Edits to a minibinder against an archaeal Mrr domain-containing protein

The target was the restriction endonuclease type IV Mrr domain-containing protein of a Candidatus Aenigmatarchaeota archaeon.

Target sequence: MNLSKQFELLVGELYKRKGYRVELNKILRGKSGARHEFDGYCTKGKKVLAFEAKYSYLPISLDDFSRFLMAVDDCKIEEAHMVTNSYFSENILSLALRYRIKLIDGNILRKELIKYNLDSFIAKNDSPFSYFAKIFLDSLDRSKTLSKILIPSNQILHLKLDSIDLTKKLEI

Starting binder sequence: SKKEIRKEIKEDAKEGIEETIKLLKENRGDKELVLFYLGQIAPLLQQLNEIKKKGDLSESDLKFKEEAVEFTREELKKVEQ

Structure prediction before any mutation:
Amino acid sequence: MNLSKQFELLVGELYKRKGYRVELNKILRGKSGARHEFDGYCTKGKKVLAFEAKYSYLPISLDDFSRFLMAVDDCKIEEAHMVTNSYFSENILSLALRYRIKLIDGNILRKELIKYNLDSFIAKNDSPFSYFAKIFLDSLDRSKTLSKILIPSNQILHLKLDSIDLTKKLEI
Amino acid sequence: SKKEIRKEIKEDAKEGIEETIKLLKENRGDKELVLFYLGQIAPLLQQLNEIKKKGDLSESDLKFKEEAVEFTREELKKVEQ
């Protein structure tokens, strides 16, 4: 199972523990007639919530945000959350407020996972966070093998950590 | 204003790093949790680095970032033991 799918399952479990019924990979037809797939479609009584879960080594792009926003608008989703292990570019913050999209970055997600006891679940079940930590820690150790296997070369060119000499060849 | 937004992002990232370091220290006996918390620090360091590139980190913020990088390096060494 790939890391993006594992992350989607983890986020789905978070919303289940919040009391929602969760349908993953939900397809809805929008008012335009177009079909949109949501990573999660969550219901609790009459309350409806959709989420998009993005596992990434990069900040969430405006393109990813815009695709989700268009799907939310077209399907008339009343409450929408974009969830990531990473962070959102600053250009997204004002748009999310304007269009009422809740942004859950890695900081907020960490607190939520702890609150619902999913951090120990992560540790025990080879979660996407375990692999994510390993990738970043190995890049700090400047492993050339790791850059070939775990971080695509184009992402290396766009990621920069003003880091220890050990990561000089791996730009994070 | 974009500069005010970057200031809020910077302070949130610094707080997140501090909170995560505290959690890491409280769980040093659990290798997988330590790895999880180190993985939470890395995106925050990238976020601070982006702010640095825009010239919006103070001298004390730069020192904080450098200390967090060094902490991350040392904790990785310990996990490998």

All structures, and all gains, losses and unchanged outcomes, were computed rather than measured.

1. The mutant combining D12E, L23K, E32N and E50D was a better predicted binder than the starting design. In the binder's first helix, E12 kept a backbone hydrogen bond to target N107, and K23 lay against target I114, which leucine had only grazed. In the second helix, the neutral amide of N32 added hydrogen bonds to target N125 and the A123 backbone, while D50 hydrogen-bonded to target Y87. The binder moved, losing contacts with target F129, F132 and L137. The new polar pairings may have outweighed these losses, although no edit was isolated. This mutant became the template.

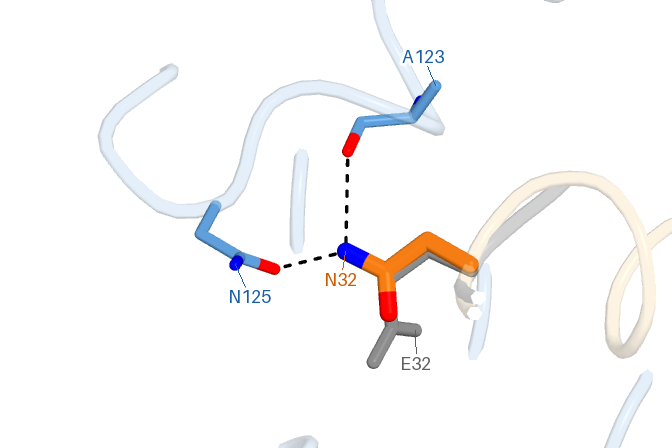
E32N near target A123 and N125, with the old binder overlaid on the new pose, the old side chain gray, the new one orange and target residues blue. Dashes in these pictures mark polar contacts in a single prediction; the discussion ignores those that don't recur across predictions.

2. With R6N and E19D, predicted binding was much weaker, and the binder could not be placed reliably. In the template's first helix, R6 formed a salt bridge with target E90, and E19 formed one with target R110. Asparagine lacks the charge and aspartate has less reach, so either edit could have broken a pairing. The template was kept.

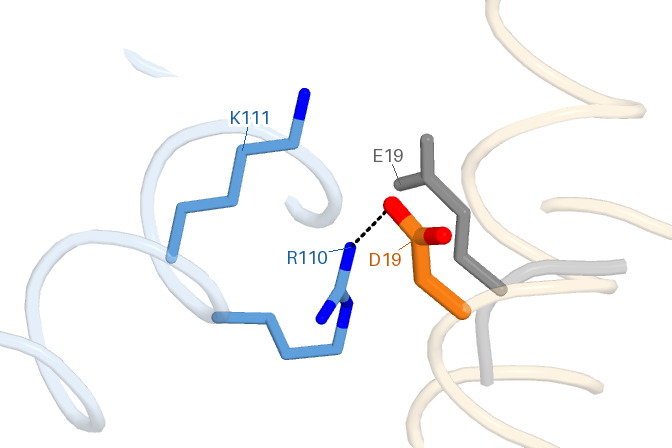
E19D with target R110 and K111.

3. R6K alone made the modelled interaction much weaker, leaving no dependable binding geometry. Binder R6 had both rested against target E90 and paired with its charge. Since lysine is also positive, charge alone appeared insufficient; arginine's longer reach and broad, hydrogen-bonding guanidinium group probably mattered. The edit was discarded.

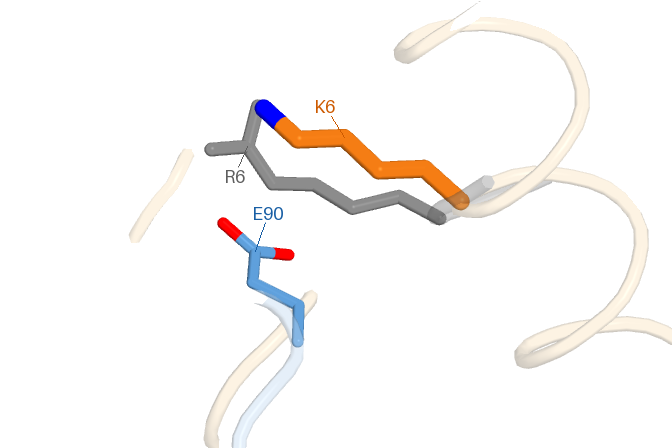
R6K beside target E90, with the mutant overlaid on the template's pose.

4. The R6K and K77Y mutant was predicted to bind far worse than the template, and its placement was uncertain. Binder K77, in the third helix, had made no consistent contact with the target. Disturbing the salt bridge to target E90 was explanation enough, given mutant 3, and the tyrosine offered no rescue. Neither edit was retained.

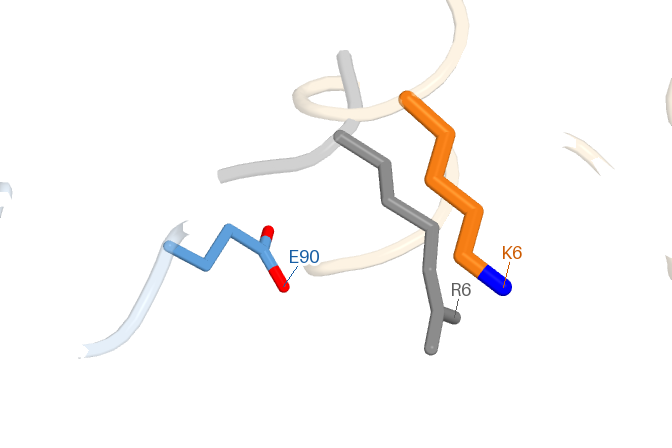
R6K next to target E90.

5. D30N together with Q46R gave a much better predicted binder. In the loop before the binder's second helix, D30 had only brushed target A123, whereas N30 settled against it and hydrogen-bonded to its backbone. Unlike aspartate, asparagine can donate such a bond from its side chain. Within that helix, Q46 had touched target Y87 and T145; the longer R46 lay along target Y87, F136 and L140 and hydrogen-bonded to the S139 backbone. Binder F36 lost contact with target D119. Either edit or both may have produced the gain, and both entered the template.

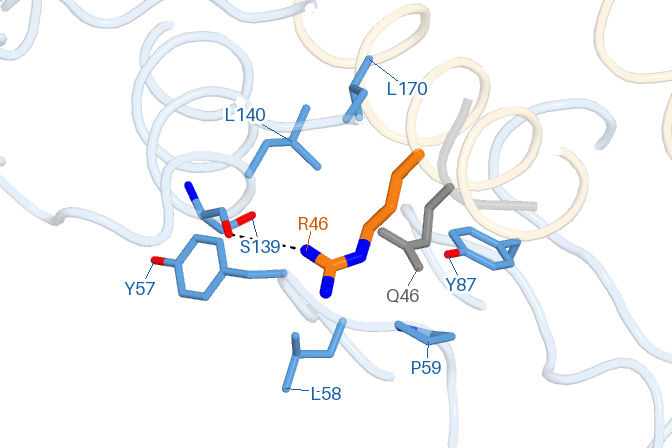
Q46R among target residues including Y87, S139 and L140.

6. Predicted binding was far weaker with L33A and N49F, both in the binder's second helix, and no trustworthy arrangement emerged. L33 had covered target D119 and A123, a surface that alanine would probably leave exposed. N49 had lacked a regular partner on the target, but a bulky phenylalanine there could also have interfered. The template stood.

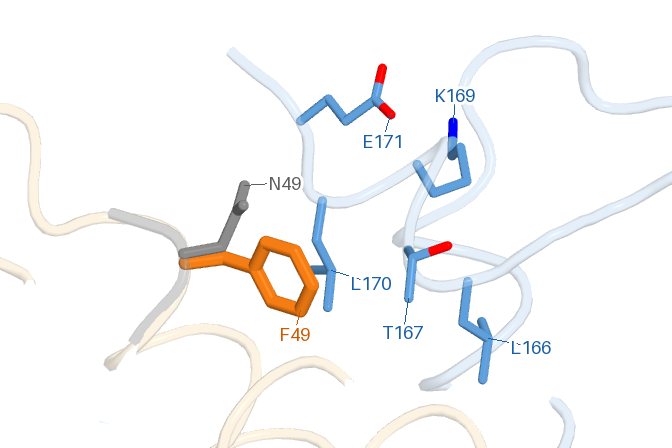
N49F near target L166, K169 and L170, with the mutant overlaid on the template's pose.

7. The mutant carrying Q47I and R73K was a much poorer predicted binder, with no well-defined position on the target. Binder Q47, in the second helix, had leaned on target Y87, and the branched, nonpolar isoleucine may have suited that site less than a flexible amide. Binder R73, in the third helix, had no persistent target contact in this template. The effects could not be separated, and both edits were dropped.

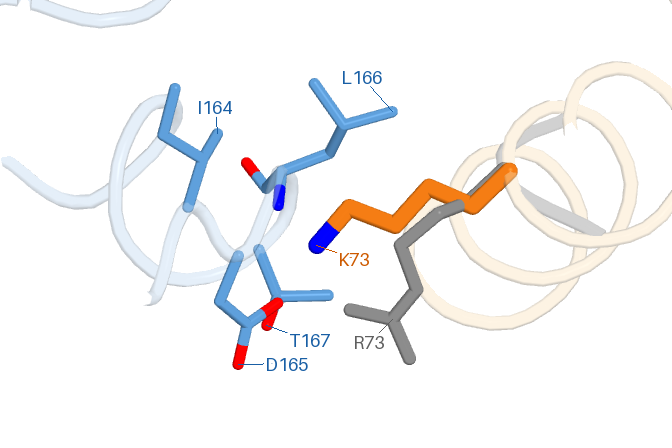
R73K near target I164, D165, L166 and T167, with the mutant overlaid on the template's pose.

8. The modelled interaction became much weaker with L33Y and N49M. Binder Y33 met target D119 and A123, as leucine had, while M49 only skimmed target L140 and R142. The binder was displaced, however, and its N30 lost both the hydrogen bond and the packing with target A123. The larger ring may have pushed the neighboring loop away, although position 49 had also changed, as in mutant 6. The template was unchanged.

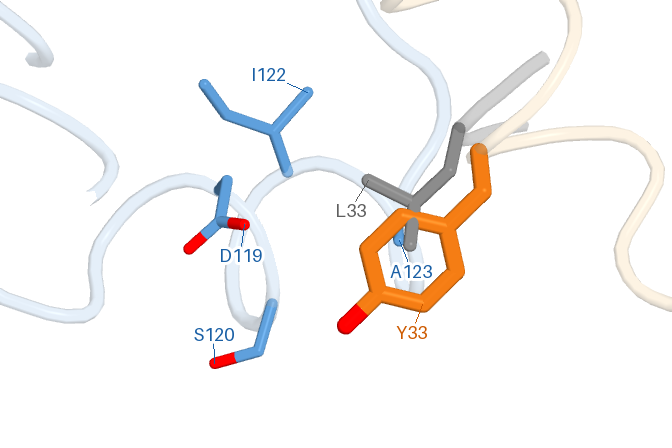
L33Y with target D119, S120, I122 and A123.

9. L35Y was predicted to bind worse. In the binder's second helix, L35 had touched target S130, and tyrosine extended this contact to K134. The binder settled differently: its L33 gained target I122, but Q40 lost target R110 and P43 lost target F136. Accommodating the ring apparently cost more along the helix than it returned locally, and leucine was kept.

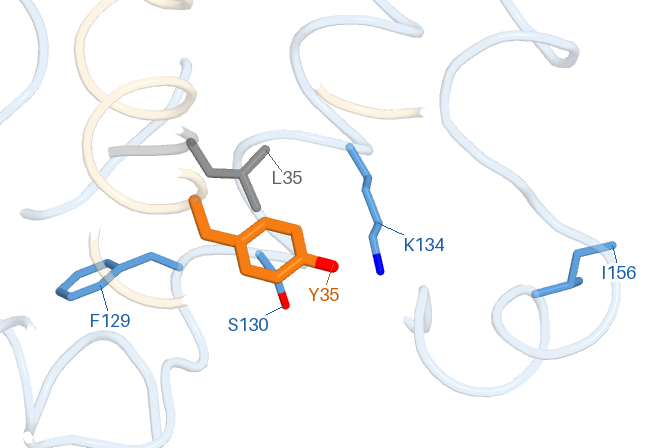
L35Y with target F129, S130, K134 and I156.

10. Combining I9Q, K53Y, V69A and L76F yielded a poorer predicted binder. In the binder's first helix, I9 had made a hydrophobic contact with target L93, which the polar glutamine scarcely reached. Binder positions 53 and 69 had no lasting target contact before or after, while F76 in the third helix added target L137 to the existing contact with K134. As the binder moved, R6 stopped packing against target E90, N30 lost its hydrogen bond to target A123, and P43 left target F136. I9Q was a plausible but unproven cause. None of the edits was adopted.

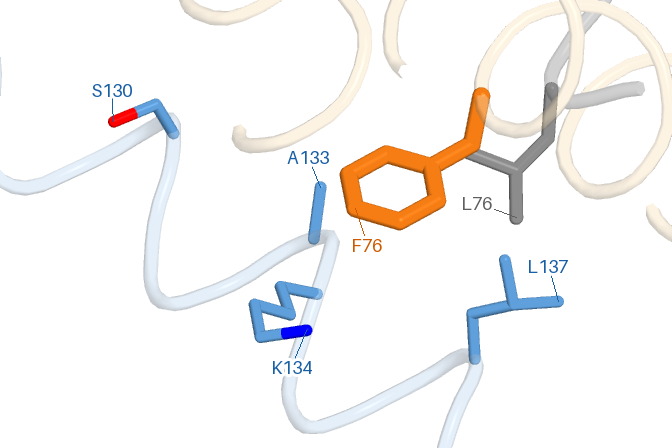
L76F with target S130, A133, K134 and L137.

11. For I5V, G39A, L45V and E80I, predicted binding was weaker. Binder position 5 remained at the fringe of target L93, and position 45 stayed without a partner. Faint contacts of binder G39 with target F132 and A133, and of binder E80 with target K134, disappeared. The binder was repositioned, and its D50 gained packing against target Y87. These small contact changes did not clearly explain the decline. The template was retained.

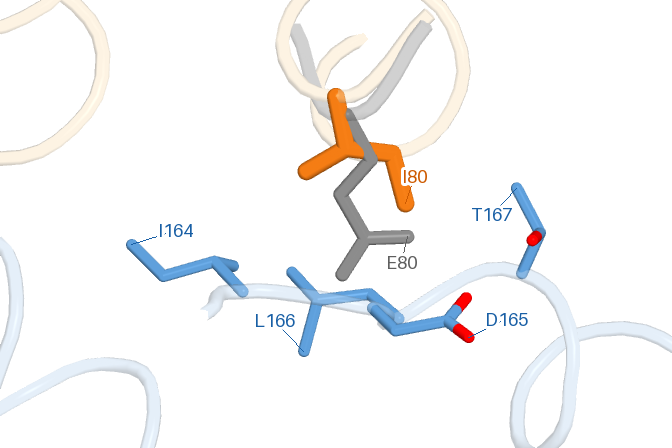
E80I near target I164, D165, L166 and T167, with the old binder overlaid on the new pose.

12. L44D made the modelled interaction far weaker, and the binder had no reliable placement. L44, in the binder's second helix, had sat against target N107. Although that partner is polar, aspartate would offer less packing surface and put a charge where shedding water is probably costly. The edit was rejected.

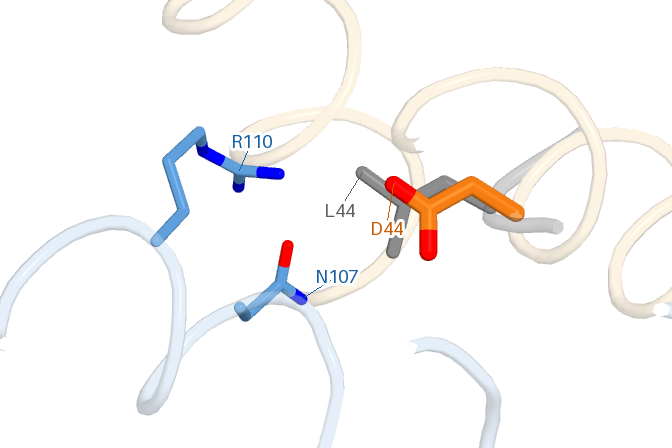
L44D beside target N107 and R110.

13. The P43I mutant was predicted to bind better. Proline, midway along the binder's second helix, had contacted target S86 and F136; isoleucine kept S86 and exchanged F136 for Y87 and F132. With the accompanying movement, binder L33 reached target I122 and binder A42 reached target A133. The branched hydrophobic side chain probably fitted this aromatic patch better, and restoring a backbone NH may have steadied the helix. This mutant became the template.

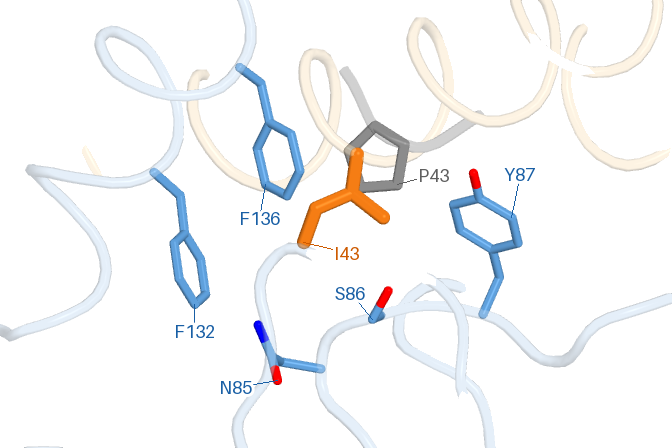
P43I with target N85, S86, Y87, F132 and F136.

14. L44F was a far poorer predicted binder. Phenylalanine still lay against target N107, and binder V69 gained contact with target F136. However, binder R46 lost F136, and binder N30 lost its hydrogen bond to the target A123 backbone. Together with mutant 12, this suggested that the site required leucine's size and shape as well as its nonpolar character. Leucine stayed.

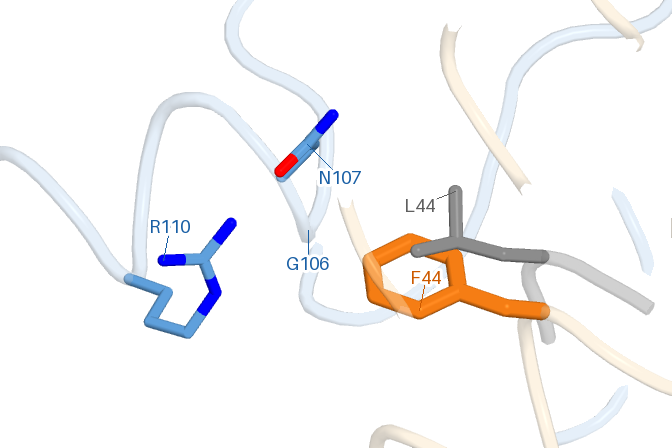
L44F with target G106, N107 and R110.

15. With G16M, N30M, F36W and K54Q, predicted binding was much weaker. In the binder's first helix, M16 pressed against target N107 and K111, where glycine had left room. The surrounding binder residues lost polar links: E12 to target N107, E19 to K111 and T20 to R110, which suggested crowding. Binder M30 gave up the hydrogen bond to target A123, and Q54 gave up the salt bridge to target E90. Binder W36 met the same target residues as phenylalanine, L113, I122 and F129. No single edit could be blamed, and the template was kept.

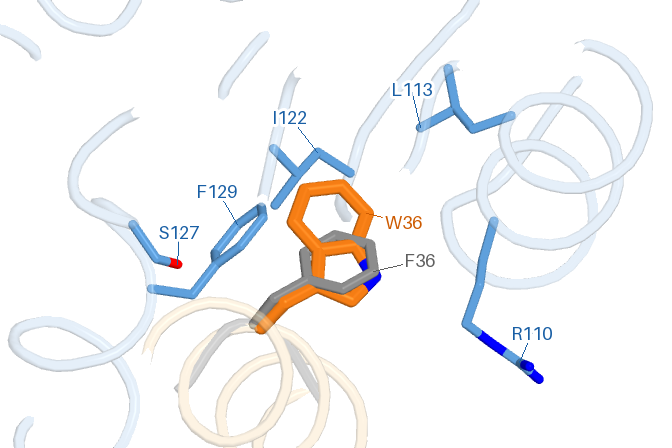
F36W with target R110, L113, I122, S127 and F129.

The best design was mutant 13, which carried D12E, L23K, D30N, E32N, P43I, Q46R and E50D. It was predicted to bind far better than the starting design, with a confidently modelled interface.

Final binder sequence: SKKEIRKEIKEEAKEGIEETIKKLKENRGNKNLVLFYLGQIAILLRQLNDIKKKGDLSESDLKFKEEAVEFTREELKKVEQ

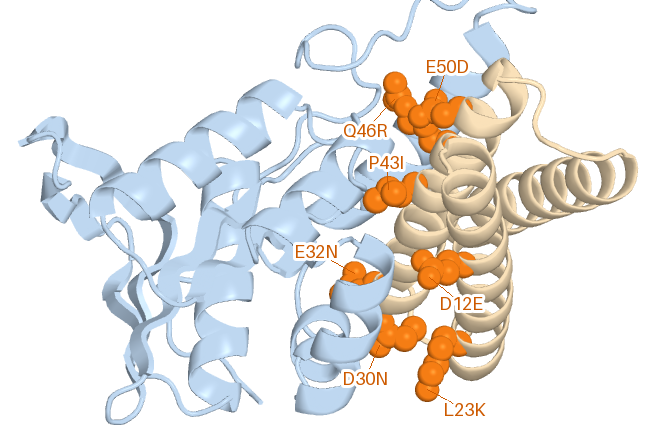
The final complex, with the target pale blue, the binder pale orange and side chains differing from the start shown as orange spheres.

The predictions favored a closely fitted, largely hydrophobic second helix flanked by specific polar contacts. Binder L33 and F36 covered the target surface around L113, I122 and F129, isoleucine at 43 suited target Y87 and F132, and leucine at 44 suited target N107. Binder R46, Q47 and D50 also gathered around target Y87. Asparagines at binder positions 30 and 32 hydrogen-bonded to the target backbone at A123, although they, like R46 and D50, were introduced only in combination.

Complementary charges bordered this core. Target E90 paired with binder K54 and R6, and the predictions strongly preferred arginine over lysine at position 6. Target R110 and K111 paired with binder E19, with T20 also hydrogen-bonding to R110. In the final model, the binder's third helix contributed V69 against target L140, L76 against K134, and a salt bridge from R73 to D141.

The predictions disfavored aspartate or phenylalanine at binder position 44 and tyrosine at 35. Less certainly, since other edits came with them, they argued against replacing L33 or Q47, making position 9 polar, or adding bulk at 16. Extra local contact from a larger side chain repeatedly failed to pay when established contacts elsewhere were lost.